The target was a sigma factor from Reyranella, possibly a single domain of it: MTISSIALPAAPTPALCRQWYERHDISAAVGLARRHRQLVVDIAASYAANGRPCSDLIAEGQVGLMRAICRFDPDGGFCFEVCAALHVHAAIFDRVRGRAG

The starting binder was a nanobody of 121 residues: QVQLVESGGGLVQAGGSLRLSCAASGFTLSNSGVYWYRQAPGKEREWVAAIIVYFDDTRYADSVKGRFTISRDNAKNTVYLQMNSLKPEDTAVYYCNVGYVLRTGRTENYWGQGTQVTVSA

A model of the two together, with the target as the first chain:
């Protein structure tokens, strides 16, 4: 028998958002960023011609995710994943379309 | 049934103004990024302006900065593109593209049918 020391699940996303929003708990912000790493990669892939995003697109998406974490209002009526995806899209879009060099 | 309807195009003299609308039904624009594109005859489609509707966070192509303003009306589930100081080179079919984000974080993209804008010298 494998006693999975499945670590107790990290707090749910709404709880992490509340912890960050109300208490500025940096570990909650880090948890949000880690949990949504794949969301960033998936969105960046949609901007890559071959579906394989380069590290620059992923890095730009991470900036978008951090912006979402900083700006998200858990009482605003939307789930975090929607707001994060919107900011990630905007950041990557700005890189691709607005690149001045 | 998801629908996007652009409207507000027409013929205008250089220096004039038009306001385009992108109205959505079947889903909320609040969960969406809305992107205006335009395509002139014989040219590739180019991006014009964008808004993250929930945050009222806007972006503009350099060619339209200072002349165009994108805005939202959440009650009407509509995004507007106010186009001022129009030039003949703004002549194109204008399209709204909506990136609607599902609760999972996945994005679905919808396109409107386009509305013609013609700016005469």
């Amino acid at each position: 028998m494998t006693i999975s020391s499945i670590a107790l699940p990290a707090a749910p996303t709404p709880a992490l958002c509340r912890q960050w929003y109300e208490r500025h708990d940096i570990s909650a912000a880090v948890g949000l960023a880690r949990r949504h790493r794949q969301l960033v990669v998936d969105i960046a892939a949609s901007y890559a011609a071959n579906g394989r995003p380069c590290s620059d697109l992923i890095a730009e998406g991470q900036v978008g995710l951090m912006r979402a974490i900083c700006r998200f209002d858990p009482d605003g009526g939307f789930c975090f994943e929607v707001c994060a995806a919107l900011h990630v899209h905007a950041a990557i879009f700005d890189r691709v379309r607005g690149r001045a060099g | 049934q998801v629908q996007l309807v652009e409207s507000g195009g027409g013929l205008v003299q250089a220096g004039g103004s038009l306001r385009l609308s992108c109205a959505a039904s079947g889903f909320t624009l609040s969960n969406s990024g809305v992107y205006w594109y335009r395509q002139a005859p014989g040219k590739e489609r180019e991006w014009v302006a964008a808004i993250i509707v929930y945050f009222d966070d806007t972006r503009y192509a350099d060619s339209v900065k200072g002349r165009f303003t994108i805005s939202r009306d959440n009650a009407k589930n509509t995004v507007y593109l106010q186009m001022n100081s129009l030039k003949p080179e703004d002549t194109a079919v204008y399209y709204c593209n909506v990136g609607y984000v599902l609760r999972t974080g996945r994005t679905e993209n919808y396109w409107g049918q386009g509305t013609q804008v013609t700016v005469s010298a």

The site was largely helical, running from the target's hydrophobic F78, V82, A85 and L86, past H87, H89 and A90, to F93 and the charged D94 and R97. All three of the nanobody's binding loops (CDR1 to CDR3) contacted it, as did framework W47. Both the complexes and the binding outcomes described here were computed, not measured. Numbering is sequential along each chain and follows no antibody scheme. Throughout, mutated residues belong to the binder and their contact partners to the target. The starting design served as the current lead until a variant surpassed it.

Trial 1 combined N31→W in CDR1 with T107→N in CDR3. N31 had rested against F78 and V82, and T107 had hydrogen-bonded to H89. The pair was predicted to destabilize the complex greatly. No reliable pose emerged, leaving either the added bulk or a lost hydrogen bond as a possible cause.

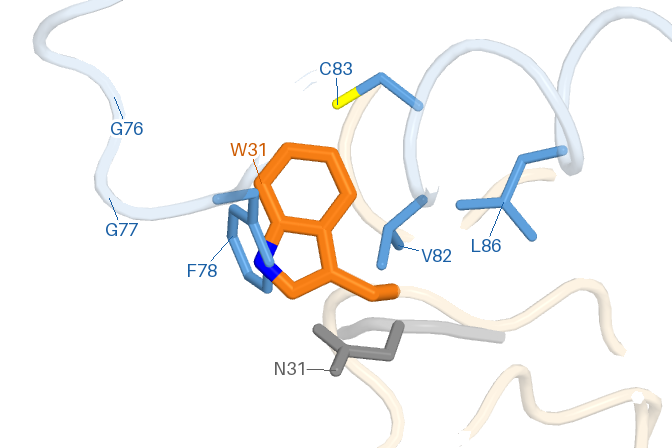
N31→W overlaid on the earlier pose near F78 and V82, with the old side chain gray, the new one orange and target residues blue. Here and below, any dashes link polar atoms that lie close in one sampled model; the text counts only contacts that most of the models share.

Trial 2 paired N31→Y, beside F78 and V82, with S32→D, where serine had grazed L86. The variant was predicted to engage the target far less strongly than the current lead. It could not be placed with confidence; aromatic bulk or charge near hydrophobic residues may have interfered.

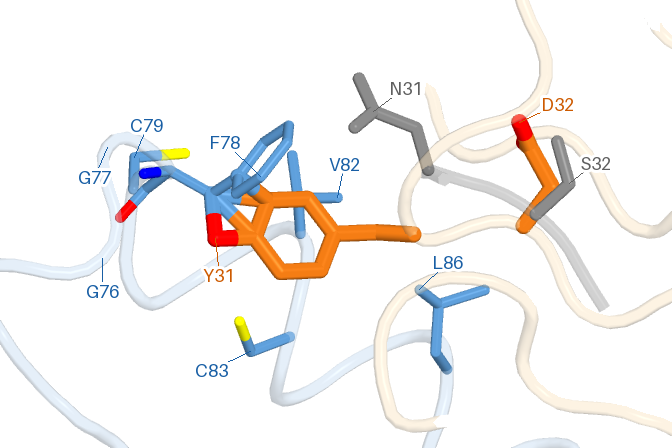
N31→Y and S32→D near target F78, V82 and L86.

Trial 3 introduced D57→P in CDR2 and V101→I in CDR3. D57 had lacked a steady contact, whereas V101 had touched V82, A85 and L86. This binder greatly underperformed the current lead in the predictions. Its pose was uncertain, perhaps because proline distorted CDR2, although neither mutation was isolated.

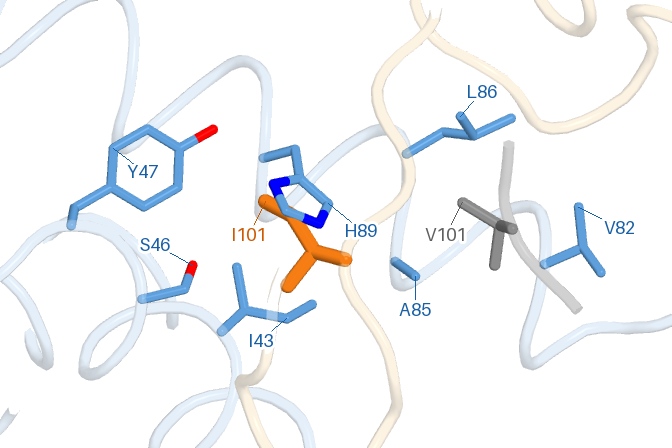
V101→I overlaid on the earlier pose near target V82, A85 and L86.

Trial 4 made V101→Y alone, replacing the valine against V82, A85 and L86. The computed outcome was a much less stable complex, with no dependable pose. The aromatic ring was probably too large for a position so close to the helix.

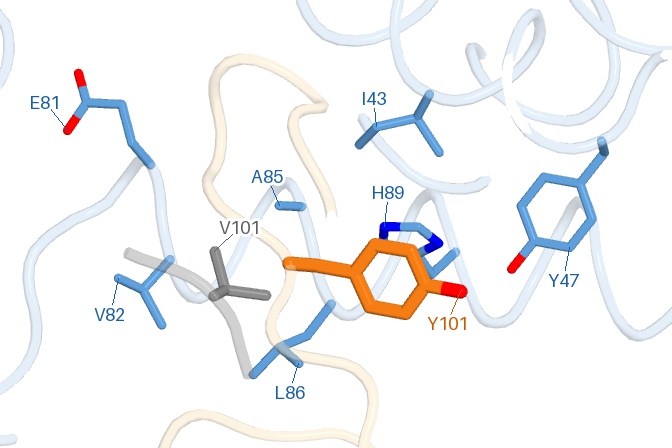
V101→Y overlaid on the earlier pose near target V82, A85 and L86.

Trial 5 altered CDR2 with I52→V and Y54→R. I52 had contacted L86 and A90, and Y54 had lain against F78. Predicted engagement was far weaker than the current lead's. The pose was unresolved; arginine may have suited the hydrophobic patch poorly, but its effect was not separated from valine's.

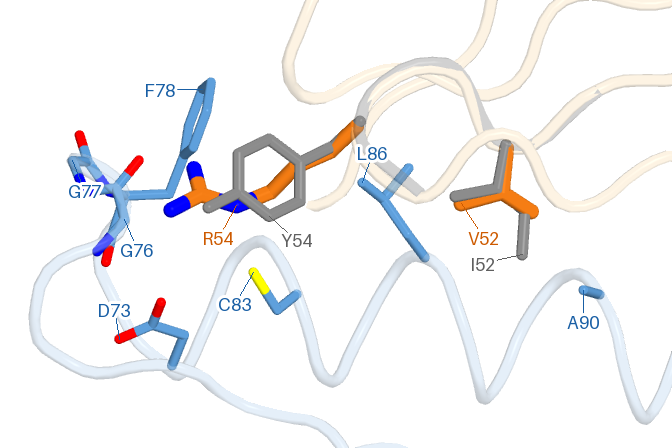
I52→V and Y54→R overlaid on the earlier pose near target F78, L86 and A90.

Trial 6 made G33→L in CDR1, where glycine had scarcely reached L86. The binder bearing it was predicted to outperform the current lead by a wide margin, and replaced it. L33 packed against L86 and H89, probably filling space that glycine had left empty.

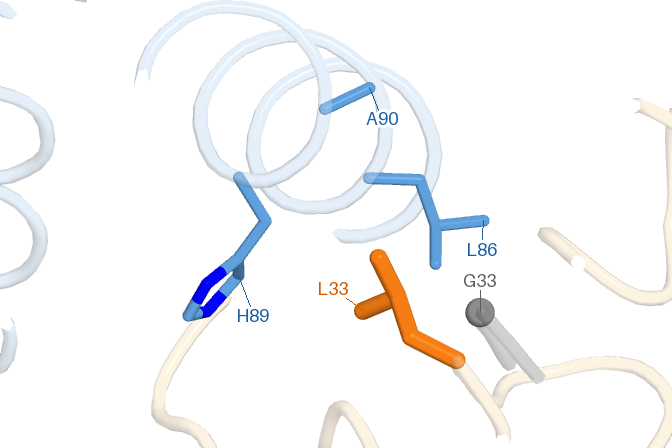
G33→L near target L86, H89 and A90.

Trial 7 made Y54→L, removing a tyrosine that touched F78 and, in the current lead, hydrogen-bonded to the G76 backbone. The mutation stabilized the modelled complex and was carried forward. L54 reached both F78 and L86, suggesting that hydrophobic packing outweighed the lost hydrogen bond.

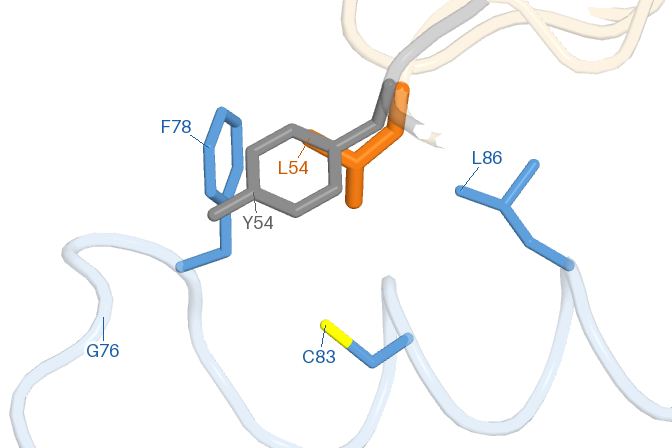
Y54→L near target G76, F78 and L86.

Trial 8 made F55→Y in CDR2, where phenylalanine had lain against L86 and H87. The variant was predicted to engage about as strongly as the current lead and was not retained. Tyrosine kept that packing and hydrogen-bonded to H87, a gain perhaps offset by stripping water from its hydroxyl.

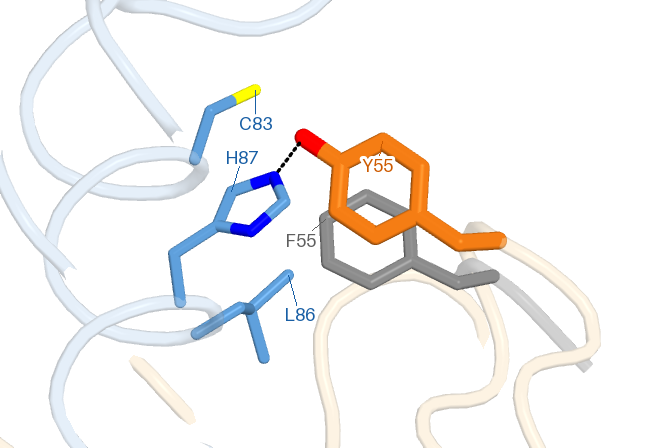
F55→Y near target C83, L86 and H87.

Trial 9 made L102→I at a CDR3 position that only brushed V82. In the predictions this binder performed like the current lead, which stayed in place. Isoleucine was equally peripheral, so its different branching probably mattered little.

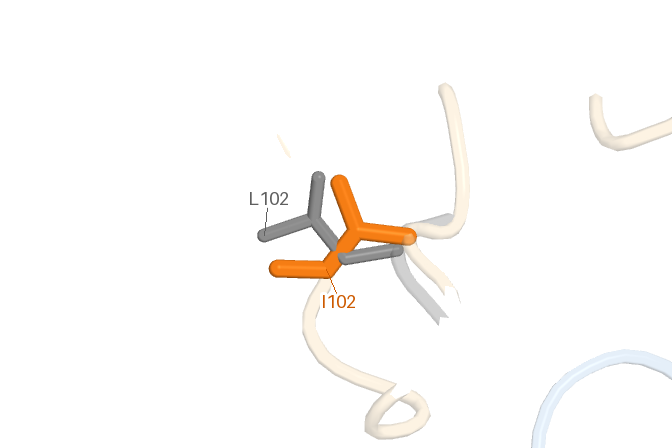
L102→I, with no target residue close enough to be drawn.

Trial 10 made R59→Q in CDR2. Arginine had packed against F93 and D94, forming a salt bridge with the latter. The mutation was predicted to destabilize the complex severely. No convincing pose remained, plausibly because the shorter, neutral glutamine could not replace the charge pairing.

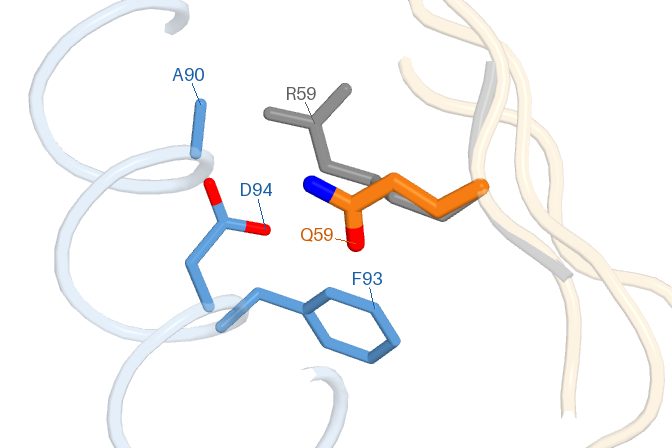
R59→Q overlaid on the earlier pose near target F93 and D94.

Trial 11 combined A50→D, where CDR2 skimmed F93, with L54→Y, replacing the leucine against F78 and L86. The variant was predicted to engage less strongly than the current lead. D50 stayed marginal, while Y54 regained the G76 hydrogen bond but lost L86. Binder L33 newly reached A90, and target R71 gained packing from binder F55 and a salt bridge from binder D57. These additions apparently failed to offset losing the leucine favored in trial 7, though D50 may also have carried a cost.

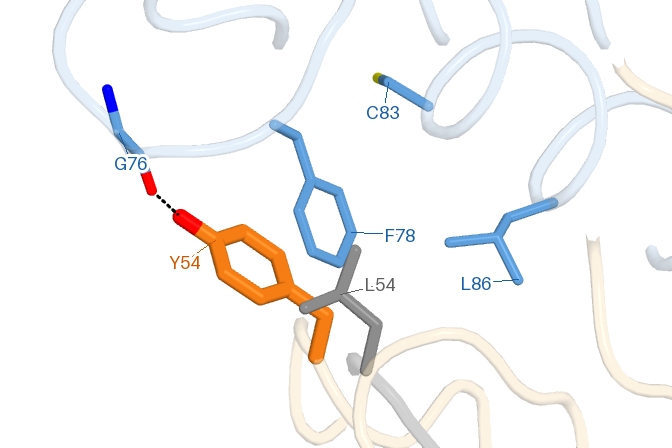
L54→Y near target G76, F78 and L86.

Trial 12 joined I52→V, at the contact with L86 and A90, to V101→I, at the contact with V82, A85 and L86. This binder outperformed the current lead computationally and succeeded it. V52 kept only L86, and I101 kept valine's partners, so the contacts did not explain the gain. Each mutation had appeared in a much poorer variant, showing how a companion mutation or a different background can obscure a useful combination.

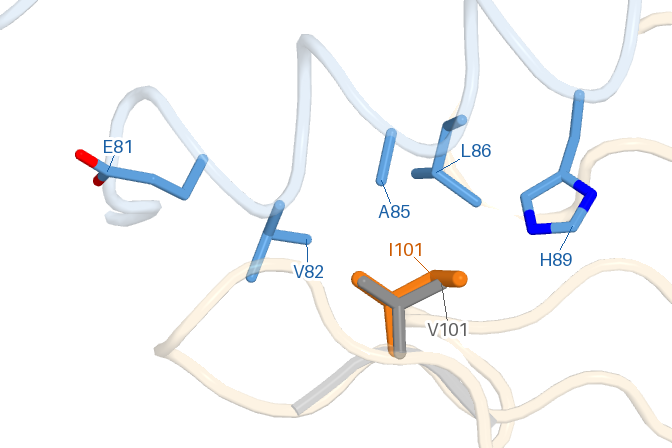
V101→I near target V82, A85 and L86.

Trial 13 made S32→T, where serine had lightly touched L86. The modelled complex was destabilized. Threonine made similarly little contact, but binder N31 lost its packing against V82, suggesting that the extra methyl group shifted CDR1.

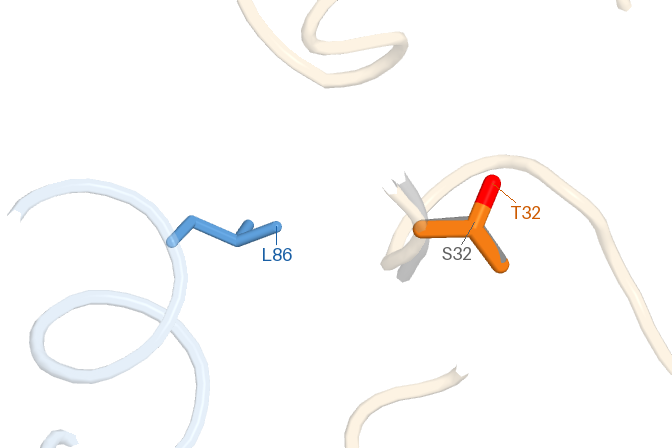
S32→T near target L86.

Trial 14 made I101→K, replacing the isoleucine against V82, A85 and L86. The variant was expected to engage far less strongly than the current lead. It had no well-defined pose, probably because burying a charge against these nonpolar side chains is costly.

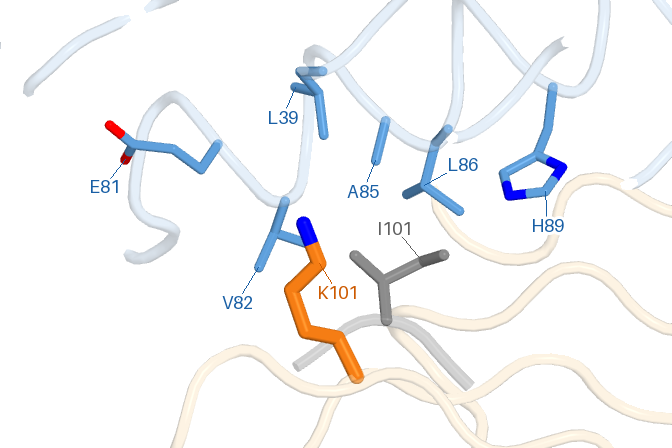
I101→K overlaid on the earlier pose near target V82, A85 and L86.

Trial 15 made S30→I in CDR1, where serine had grazed F78 and L86. The binder was predicted to perform like the current lead and was set aside. I30 packed against F78 while binder N31 lost V82, and the changes may have cancelled.

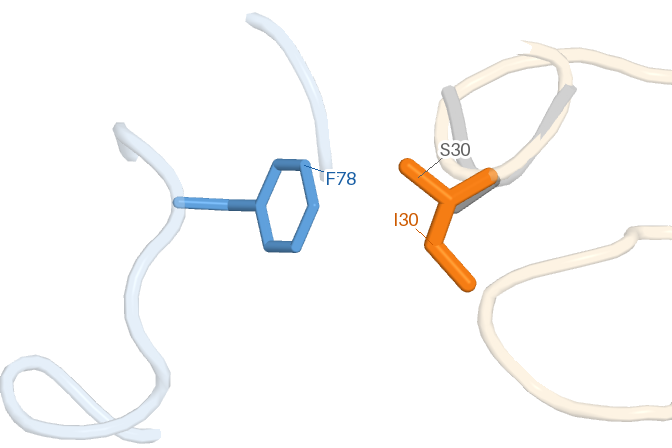
S30→I near target F78.

Trial 16 combined N31→Y and V52→L. N31 had touched F78 and V82, and V52 had touched L86. The predicted outcome was a greatly destabilized complex without a reliable pose. Either larger side chain could have crowded the interface.

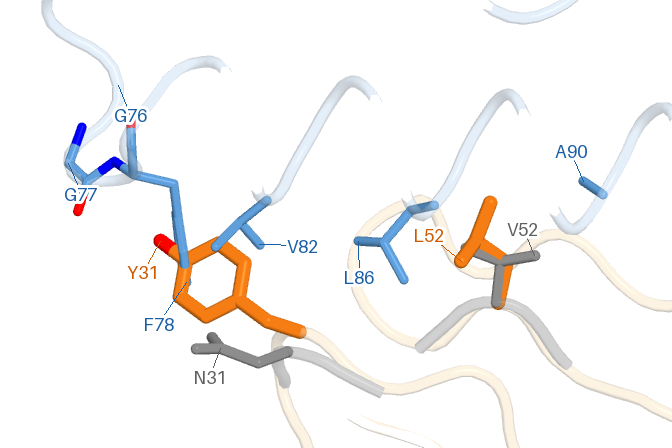
N31→Y and V52→L overlaid on the earlier pose near target F78, V82 and L86.

Trial 17 made L33→T, removing the leucine against L86 and H89. Computed engagement fell far below the current lead's. T33 retained H89 but not L86, and binder R59 lost both its packing and its like-charge proximity to R97. The shorter, polar side chain probably reopened the gap that leucine had filled.

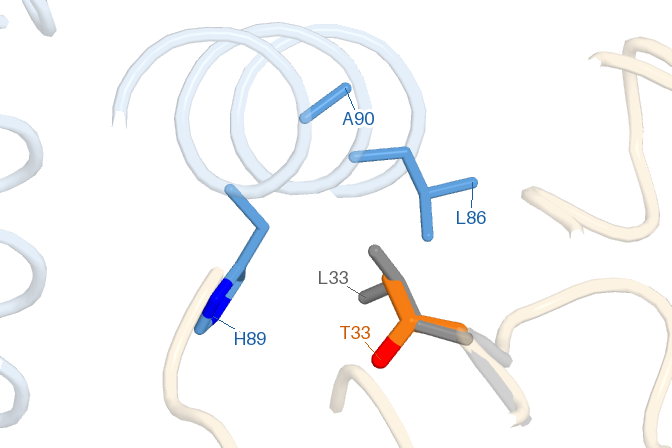
L33→T near target L86, H89 and A90.

Trial 18 paired L54→S with T107→D. L54 had covered F78 and L86, and T107 had packed against and hydrogen-bonded to H89. This binder was predicted to underperform the current lead greatly. Its placement was uncertain, and either lost hydrophobic packing or a disturbed H89 contact could have been responsible.

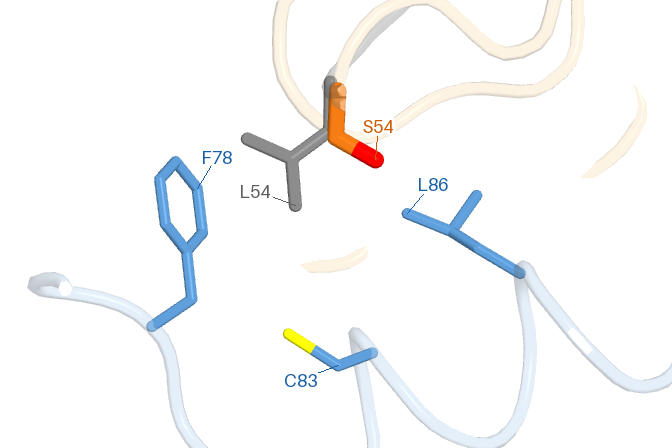
L54→S overlaid on the earlier pose near target F78 and L86.

Trial 19 combined Y35→W in CDR1 with R59→P. Y35 had touched F93 and hydrogen-bonded to target Y47, while R59 had lain against R97 and formed the D94 salt bridge. Together the mutations were predicted to destabilize the complex severely, and no pose was trustworthy. Losing arginine could have sufficed, as in trial 10, although proline's rigidity or tryptophan's bulk may have contributed.

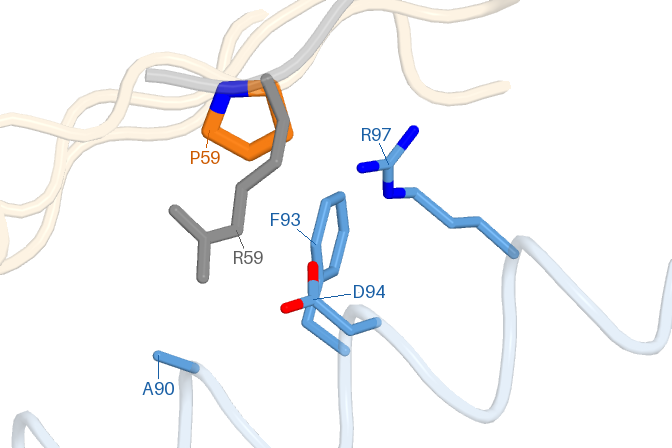
R59→P near target F93, D94 and R97.

The best design overall carried G33→L, I52→V, Y54→L and V101→I, and had a confidently modelled interface and far better predicted binding than the start: QVQLVESGGGLVQAGGSLRLSCAASGFTLSNSLVYWYRQAPGKEREWVAAIVVLFDDTRYADSVKGRFTISRDNAKNTVYLQMNSLKPEDTAVYYCNVGYILRTGRTENYWGQGTQVTVSA

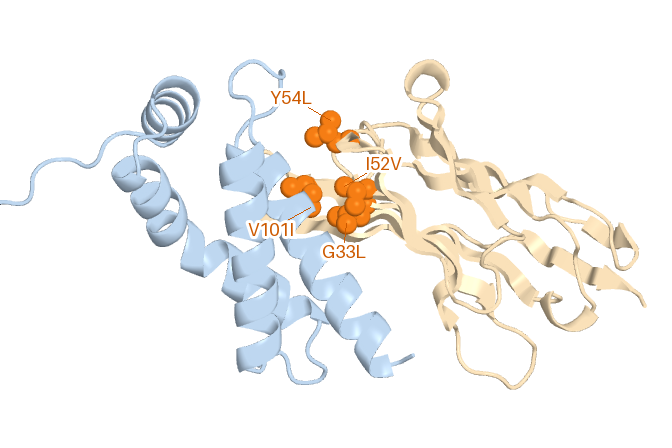
The final complex, with the target pale blue, the binder pale orange and side chains that differ from the start as orange spheres.

Taken together, the predictions favored aliphatic side chains gathered around target L86. Leucine at binder position 33 gave the largest gain, and leucine at 54 surpassed tyrosine while spanning target F78 and L86. Binder V52 and I101 were favored as a pair, and position 55 accepted phenylalanine or tyrosine. Beyond this hydrophobic core, the predictions favored arginine at 59 opposite target D94. The best design also retained binder N31 against F78 and V82, Y35 and W47 against F93, and T107 hydrogen-bonded to H89, although none of these was mutated alone.

The predictions disfavored glycine or threonine at binder position 33, tyrosine or lysine at 101, threonine at 32 and loss of R59. Aromatic residues at 31 also fared poorly, though they were tested only in pairs. Extra hydrogen bonds and peripheral contacts did not ensure improvement; what the models appeared to reward was close hydrophobic fit against the helix, with the D94 salt bridge preserved.